Recognizing a helical face of a DUF6572 protein with an antibody Fv

The site on this DUF6572 domain-containing protein from Pasteurella atlantica posed a mixed chemical problem. Its helices presented leucines and phenylalanines beside amides and acidic side chains. A binder had to cover nonpolar surface while leaving the neighboring polar groups with partners or with access to water.

Target sequence: MNKNNIVIDFIATNAKTKRTILVILYDLEFDGKNEYLIFLQDKLNSYLHIIETKEIQKYYENTKNNRGYEIRIVFKYMPNEECIKFLDLVKDFLKNEDIEFSYEVFS

Starting antibody Fv: VH: QVQLVQSGAEVKKPGSSVKVSCKASGYTDDDDALNWVRQAPGQGLEWMGWILIEPSWKYYNPKFKGRVTITADKSTSTAYMELSSLRSEDTAVYYCARGDDRGYLAYWGQGTTVTVSS VL: DIVMTQSPDSLAVSLGERATINCRSSQSLLSSKGDNKLEWYQQKPGQPPKLLIYKASNRASGVPDRFSGSGSGTDFTLTISSLQAEDVAVYYCFHWRKGARTFGGGTKVEIK

Computed backbone of the complex, before any changes:
């Protein structure tokens, strides 16, 4: 759900950890081109920005008392091996940023 | 361990662009970000952005309003920072700095002086 | 955006005396793991910055015992217990998380 200038594809709360989950939806097939990298990088950077500035709390009141953040990518199609390597890099990097990262395939 | 060697000093006119290089030697990890930091004369340190080199993931300080472009060439172990539409306020020493495996900025280049004057 | 405010802007201290530098952040710097993600960097004239303290209170390798860091949450202190001539530098607090990196404004330490 998007409000004003914030583009979040989907937002949820992890009931066990009380972390806010920011979801990126990716619905394109993997055709060997690097279009996924540009799209995912732009979404990741946008989500990092709204987390860092706490701008999300202006539009989603229940995030003010969260126990932190997760970023999750939901793919319509199975990501290729090159994309999986990128996802592993993102996960390792975000560990140092105190952000949990995961992905799933959901069609 | 890791040494960072930057390109030499530059003198530029307002409205032009500058591209500073930072060459790494030693072992580097793909998930260790390379940062660019500048320091105007008599001023403090200002972070500009970082890059993870392969696959490339870049993140910029929005203060620079899209004027900064960070790139890298893994084959030469060299990163670049390009600042466009230069103003006199961009006169500074520009540093590259690399995080260690925990993200602390343990490795710094020697700095590159960029002077913008008419 | 996290704002990092250092005080004082400059400080003159006699050799062997204590120097105290403060850093205040606009937001808590505690991670979900309970670590204070606050670093101190030392920059001597004509040199790049050097990591001094990490996680608010841990000395980096090779840093003398006279340097100590303390504080938690939003208020942090760097202390030089007995100032030496080689400690003349500008000191910066620094925070990084969620992609962004932020330096404090710096505190210049001089011999009185």
């Amino acid at each position: 759900m998007n409000k004003n200038n914030i583009v979040i594809d989907f937002i949820a709360t992890n009931a066990k950890t009380k972390r806010t989950i920011l979801v990126i939806l990716y619905d394109l097939e993997f055709d060997g081109k690097n279009e996924y990298l540009i799209f995912l990088q732009d979404k990741l950077n946008s989500y990092l920005h709204i987390i860092e500035t706490k701008e999300i709390q202006k539009y989603y009141e229940n995030t003010k008392n969260n126990r932190g953040y997760e970023i999750r990518i939901v793919f319509k199609y199975m990501p290729n091996e090159e994309c999986i390597k990128f996802l592993d890099l993102v996960k390792d990097f975000l560990k140092n940023e105190d952000i949990e990262f995961s992905y799933e395939v959901f069609s | 361990q890791v040494q960072l060697v930057q390109s030499g000093a530059e003198v530029k006119k307002p409205g032009s662009s500058v591209k500073v290089s930072c060459k790494a030697s030693g072992y580097t990890d793909d998930d260790d970000a390379l940062n660019w930091v500048r320091q105007a004369p008599g001023q403090g340190l200002e972070w500009m952005g970082w890059i993870l080199i392969e696959p490339s993931w870049k993140y910029y300080n929005p203060k620079f309003k899209g004027r900064v472009t960070i790139t890298a060439d893994k084959s030469t172990s060299t990163a670049y920072m390009e600042l466009s539409s230069l103003r006199s306020e961009d006169t500074a020493v520009y540093y590259c700095a690399r995080g260690d495996d925990r993200g602390y900025l343990a490795y710094w280049g020697q700095g590159t002086t960029v002077t913008v004057s008419s | 955006d996290i704002v990092m405010t250092q005080s004082p802007d400059s400080l003159a201290v006699s050799l062997g005396e204590r120097a105290t530098i403060n850093c205040r952040s606009s937001q808590s710097l505690l991670s979900s793991k309970g670590d204070n993600k606050l670093e101190w960097y030392q920059q001597k004239p004509g040199q790049p910055p050097k990591l001094l303290i990490y996680k608010a209170s841990n000395r980096a390798s090779g840093v003398p015992d006279r340097f100590s860091g303390s504080g938690s949450g939003t208020d942090f202190t760097l202390t030089i217990s007995s100032l030496q001539a080689e400690d003349v530098a500008v000191y910066y607090c620094f925070h990084w998380r969620k992609g962004a990196r932020t330096f404090g404004g710096g505190t210049k330490v001089e011999i009185k």

Residues are numbered sequentially along each chain, not by an antibody convention. All structures and binding outcomes here came from computation, and none was measured. At the outset, heavy-chain CDR-H2 lay against the target's helices around L48 and F93, while light-chain CDR-L1 and CDR-L3 met the region of target E52, E97 and D98. Each trial was built on the running best, initially the starting design.

The first trial combined heavy-chain Y59G and D101L with light-chain R97I. Y59 had rested on target N45 and L48 and hydrogen-bonded to the H49 backbone, D101 had grazed target N96, and R97 had sat near the like-charged target K54. For this variant, predicted binding deteriorated sharply. No reliable pose emerged. Removing the tyrosine ring was a plausible cause, although the edits could not be separated.

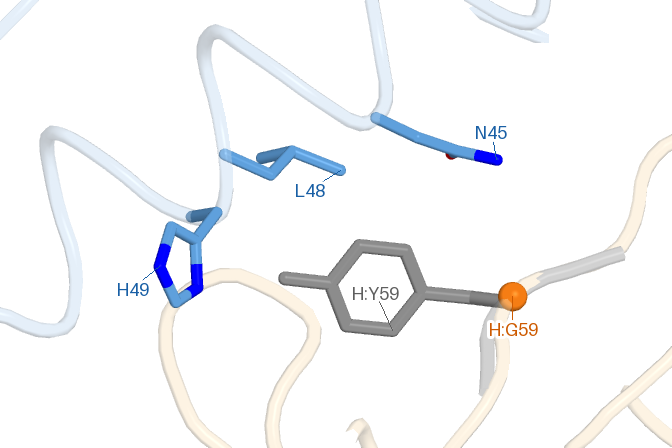
Heavy-chain Y59G beside target N45, L48 and H49, with the old side chain in gray, the new residue in orange and the target in blue. The close-ups each come from a single predicted structure, whose polar contacts are dashed; the text counts only contacts that most of the models share.

Heavy-chain L52Q replaced a leucine that lay against target L89 and F93. Computed against the running best, the outcome was strongly negative for binding. Glutamine kept L89 but lost F93, and light-chain K98 lost a hydrogen bond to the target D98 backbone. An amide was probably costly to bury on so nonpolar a patch.

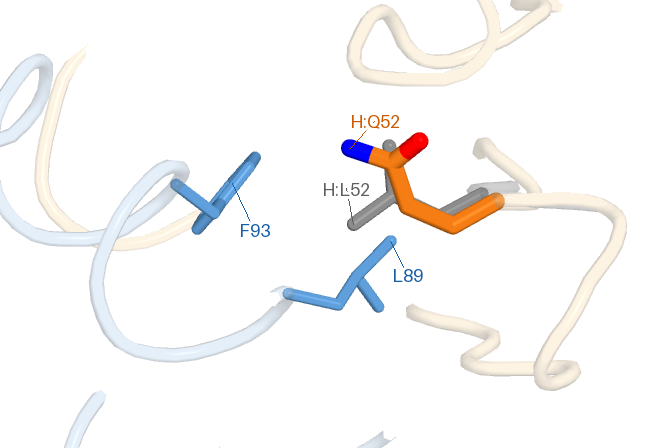
Heavy-chain L52Q with target L89 and F93.

Light-chain G99L added a side chain to a CDR-L3 glycine whose backbone hydrogen-bonded to target E97. Versus the running best, it was predicted to bind far worse. The complex could not be modelled with confidence. Leucine may have crowded the target or disfavored a loop shape that glycine adopted easily.

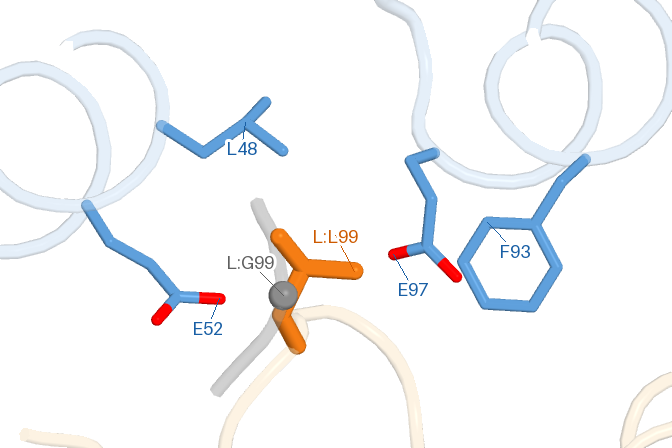
Light-chain G99L among target L48, E52, F93 and E97.

Heavy-chain Y59Q exchanged the tyrosine on target N45, L48 and H49 for a flexible amide. The variant's computed affinity was much lower than that of the running best, and its placement was uncertain. Glutamine could still donate a hydrogen bond, so the result suggested that the ring's breadth and rigidity mattered.

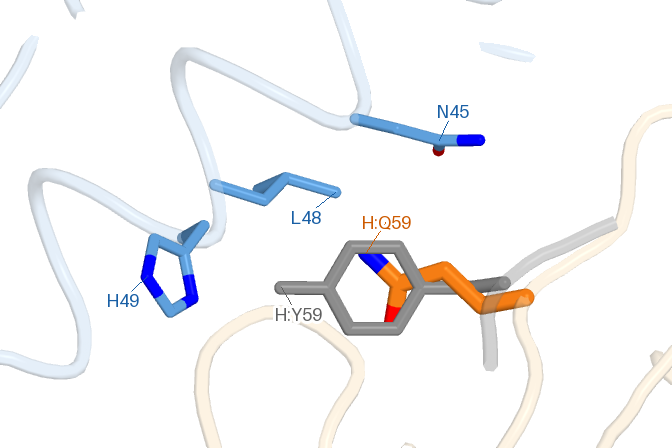
Heavy-chain Y59Q with target N45, L48 and H49.

Light-chain S31R lengthened a CDR-L1 serine that touched target D98. The predicted outcome for engagement of the target was a loss. Arginine still touched D98 but formed no salt bridge, and light-chain K98 lost its hydrogen bonds to the target backbone at E97 and D98. The larger residue seemed to disturb its neighbors without gaining from the opposite charge.

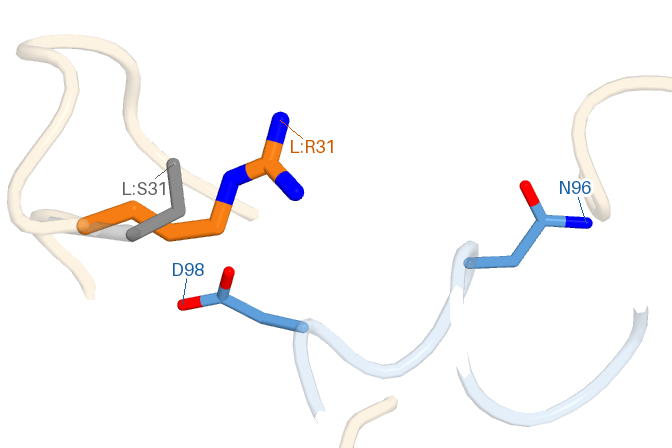
Light-chain S31R near target N96 and D98.

Heavy-chain L52K and P55K came together with light-chain G99A. The leucine had covered target L89 and F93, the proline had met target L37 and F86, and the glycine backbone had bonded to target E97. Under these edits, predicted affinity fell steeply, and no dependable complex was found. Lysines would be expected to suit a hydrophobic patch poorly, but the alanine may also have contributed.

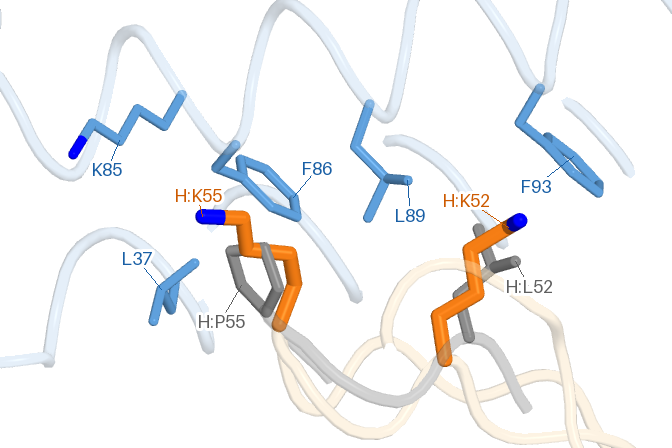
Heavy-chain P55K and L52K with target L37, K85, F86, L89 and F93.

Light-chain S31F put an aromatic ring in place of the serine beside target D98. Modelled binding deteriorated. The ring touched D98, but light-chain S32 lost its backbone hydrogen bond to that residue, and light-chain K98 again lost its bonds to the target backbone. Bulk apparently unsettled this polar network.

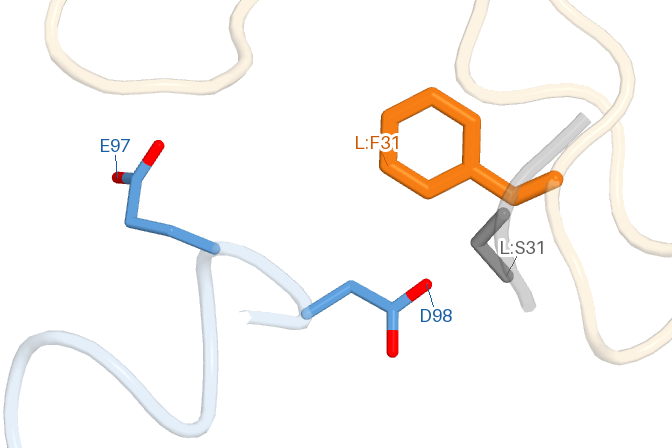
Light-chain S31F with target E97 and D98.

The next trial joined heavy-chain D30N and D101P to light-chain G99D. The two aspartates had only brushed target L89 and N96, respectively, while the glycine had bonded to target E97. The computed result was heavily negative for binding, with no trustworthy pose. A new carboxylate near target E52 and E97 could have been repelled, and proline could have reshaped CDR-H3, but neither effect was isolated.

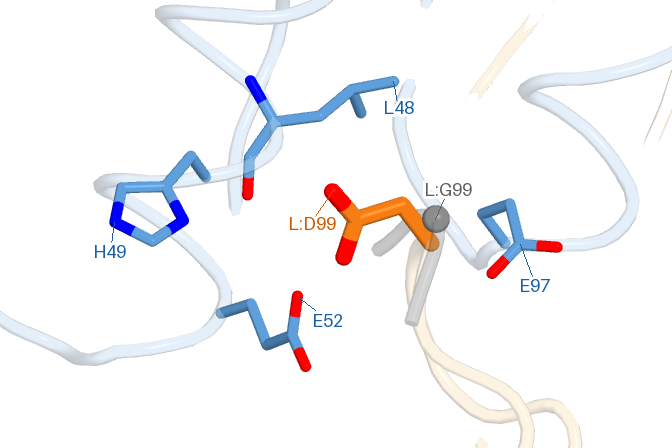
Light-chain G99D among target L48, H49, E52 and E97.

Heavy-chain W57I replaced a tryptophan that contacted target Q41, L44, L48, V90, F93 and L94 and hydrogen-bonded to N45. Versus the running best, the variant was expected to bind much worse. It had no well-defined position on the target. Hydrophobicity alone seemed insufficient, since isoleucine offered neither the indole's reach nor its hydrogen-bond donor.

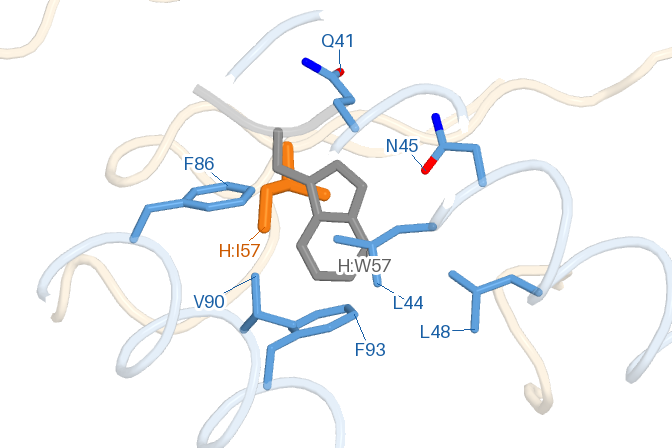
Heavy-chain W57I, laid onto the earlier design's pose, with target Q41, L44, N45, L48, F86, V90 and F93.

Light-chain A100G removed a methyl group that rested on target E52. Predicted affinity was lower than that of the running best. Glycine made no lasting contact, and light-chain K98 lost its bond to the target D98 backbone. The methyl probably supplied packing and restrained the loop.

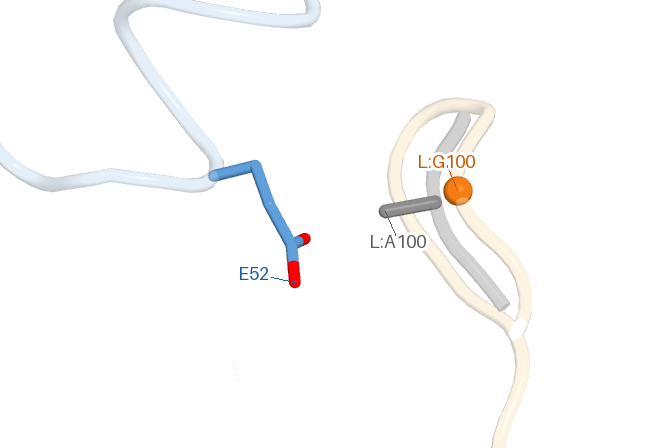
Light-chain A100G beside target E52.

Light-chain S31H placed an imidazole where serine had touched target D98. The modelled outcome for engagement was a loss. Histidine kept that contact, while light-chain R97 no longer lay close to target K54. These contacts did not explain the decline, though it matched the other enlargements here.

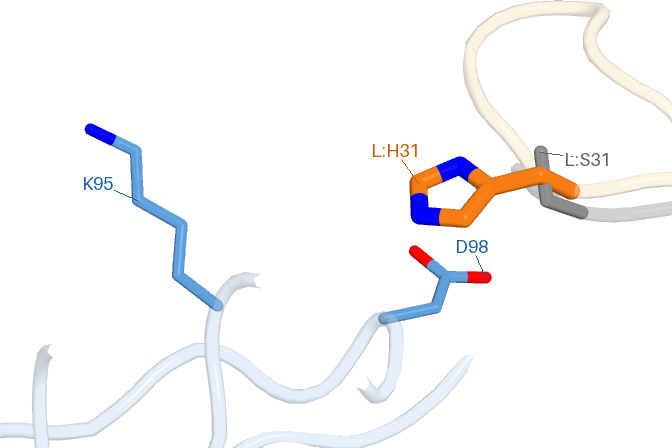
Light-chain S31H near target K95 and D98.

Light-chain K37Y, K98R and R101S were tried together. K37 had hydrogen-bonded to the target N96 backbone, and R101 had formed a salt bridge with target E97. K98 had lain on target I51, E52 and I99 and bonded to E97 and D98. Under these edits, computed affinity dropped greatly, and the pose became unreliable. Serine could not replace the salt bridge, but its share of the loss was unknown.

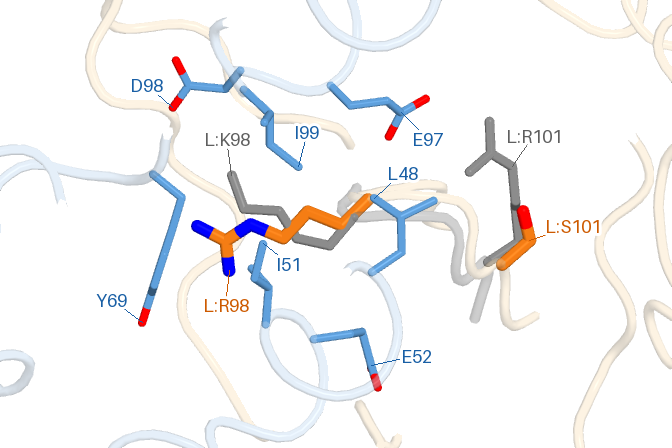
Light-chain K98R and R101S with target L48, I51, E52, Y69, E97, D98 and I99.

Light-chain G99S gave a small polar side chain to the glycine bonded to target E97. Predicted binding deteriorated. Serine kept that bond and added hydrogen bonds to target E52, and light-chain R97 gained a salt bridge with target D98. However, light-chain W96 lost its packing on target N96 and E97. Even a small side chain seemed to shift the loop at a cost the new bonds did not repay.

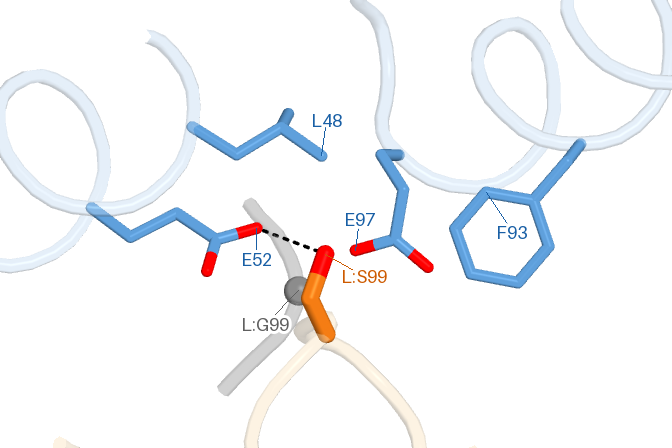
Light-chain G99S among target L48, E52, F93 and E97.

Heavy-chain D31E and D101E were combined with light-chain K37G. D31 had touched the like-charged target D92, D101 had grazed target N96, and K37 had bonded to the N96 backbone. Computed against the running best, the outcome was positive for binding, and all three edits were carried forward. E31 still lay against D92, while E101 and G37 made no persistent contact. Light-chain R97 left target K54, bonded to the N96 backbone and packed on E97, and light-chain K98 gained a backbone-to-backbone bond with E97. Heavy-chain K58 lost its bond to target Q41. Removing the lysine may have let CDR-L3 settle differently, but no single edit could be credited.

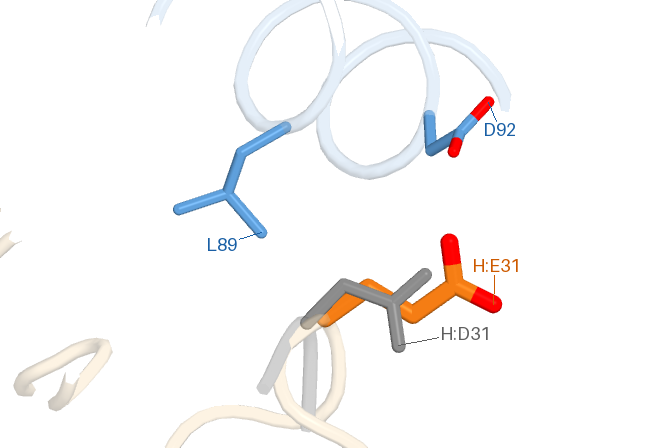
Heavy-chain D31E with target L89 and D92.

Light-chain R101Y replaced the arginine paired with target E97. Versus the new running best, it was predicted to bind far worse. Tyrosine hydrogen-bonded to E97, but light-chain K98 lost its backbone-to-backbone bond with that residue and its packing and salt bridge with target D98. A neutral hydroxyl was apparently a poor substitute for a positive charge.

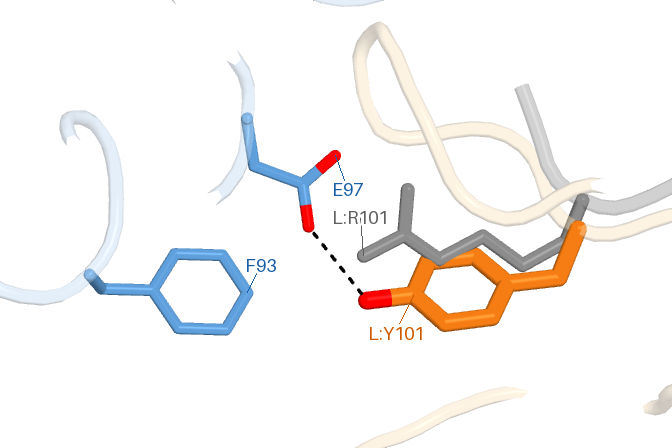
Light-chain R101Y with target F93 and E97.

Light-chain S31N changed the serine beside target D98 to a slightly larger amide. Its computed affinity was far below that of the running best. Asparagine kept the contact, but the bonds and packing that light-chain R97 and K98 had recently gained were lost, while light-chain I2 and K98 regained contacts with target E52. The interface seemed to slip toward its earlier arrangement, although why so modest an edit cost so much was unclear.

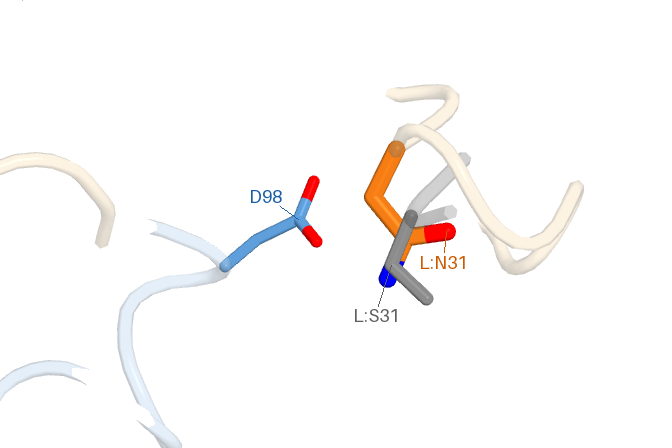
Light-chain S31N beside target D98.

Light-chain K98Y replaced a lysine that by then packed on target I51 and D98, formed a salt bridge with D98, and bonded through its backbone to E52 and E97. The predicted outcome for engagement was an improvement, and the edit was kept. Tyrosine spread across target I51, E52, Y69, D98 and I99 and retained a backbone bond to E97. Heavy-chain E101 gained a backbone bond to target N96, light-chain R97 shifted from N96 and E97 to D98, and light-chain S31 lost contact with D98. Broader packing on partly nonpolar surface probably outweighed the lost salt bridge.

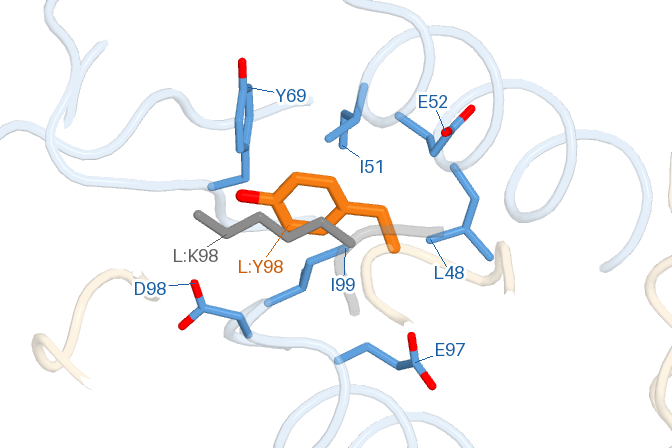
Light-chain K98Y among target L48, I51, E52, Y69, E97, D98 and I99.

The best design overall thus carried heavy-chain D31E and D101E and light-chain K37G and K98Y. It had a confidently modelled interface and was predicted to bind far better than the start.

Final sequence: VH: QVQLVQSGAEVKKPGSSVKVSCKASGYTDDEDALNWVRQAPGQGLEWMGWILIEPSWKYYNPKFKGRVTITADKSTSTAYMELSSLRSEDTAVYYCARGDERGYLAYWGQGTTVTVSS VL: DIVMTQSPDSLAVSLGERATINCRSSQSLLSSKGDNGLEWYQQKPGQPPKLLIYKASNRASGVPDRFSGSGSGTDFTLTISSLQAEDVAVYYCFHWRYGARTFGGGTKVEIK

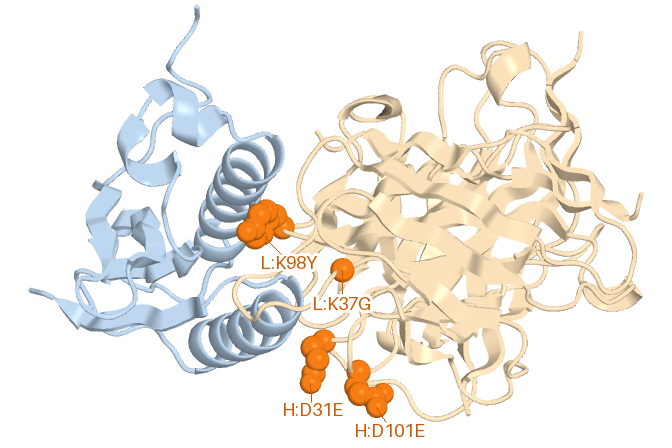
The final complex, with the target in pale blue, the binder in pale orange and side chains that differ from the start as orange spheres.

On the target's helices, the predictions favored heavy-chain W57 as a broad aromatic anchor, Y59 as a ring with a hydrogen-bond donor, and nonpolar L52 over target L89 and F93. Heavy-chain W50 and P55 added packing, but W50 was never edited and P55 never alone. Smaller residues in place of W57 or Y59, and polar ones in place of L52, were disfavored.

On the light-chain side, the predictions favored R101 as a positive partner for target E97 and aromatic Y98 against target I51, Y69 and I99. They preferred the compact G99, A100 and S31, with the edits at positions 31, 37 and 101 showing how much could change in neighboring contacts. Heavy-chain E31 and E101 and light-chain G37 were supported only as a set. The changes to avoid were any of the tested side chains at light-chain 99, enlarging light-chain S31, trimming light-chain A100 and neutralizing light-chain R101.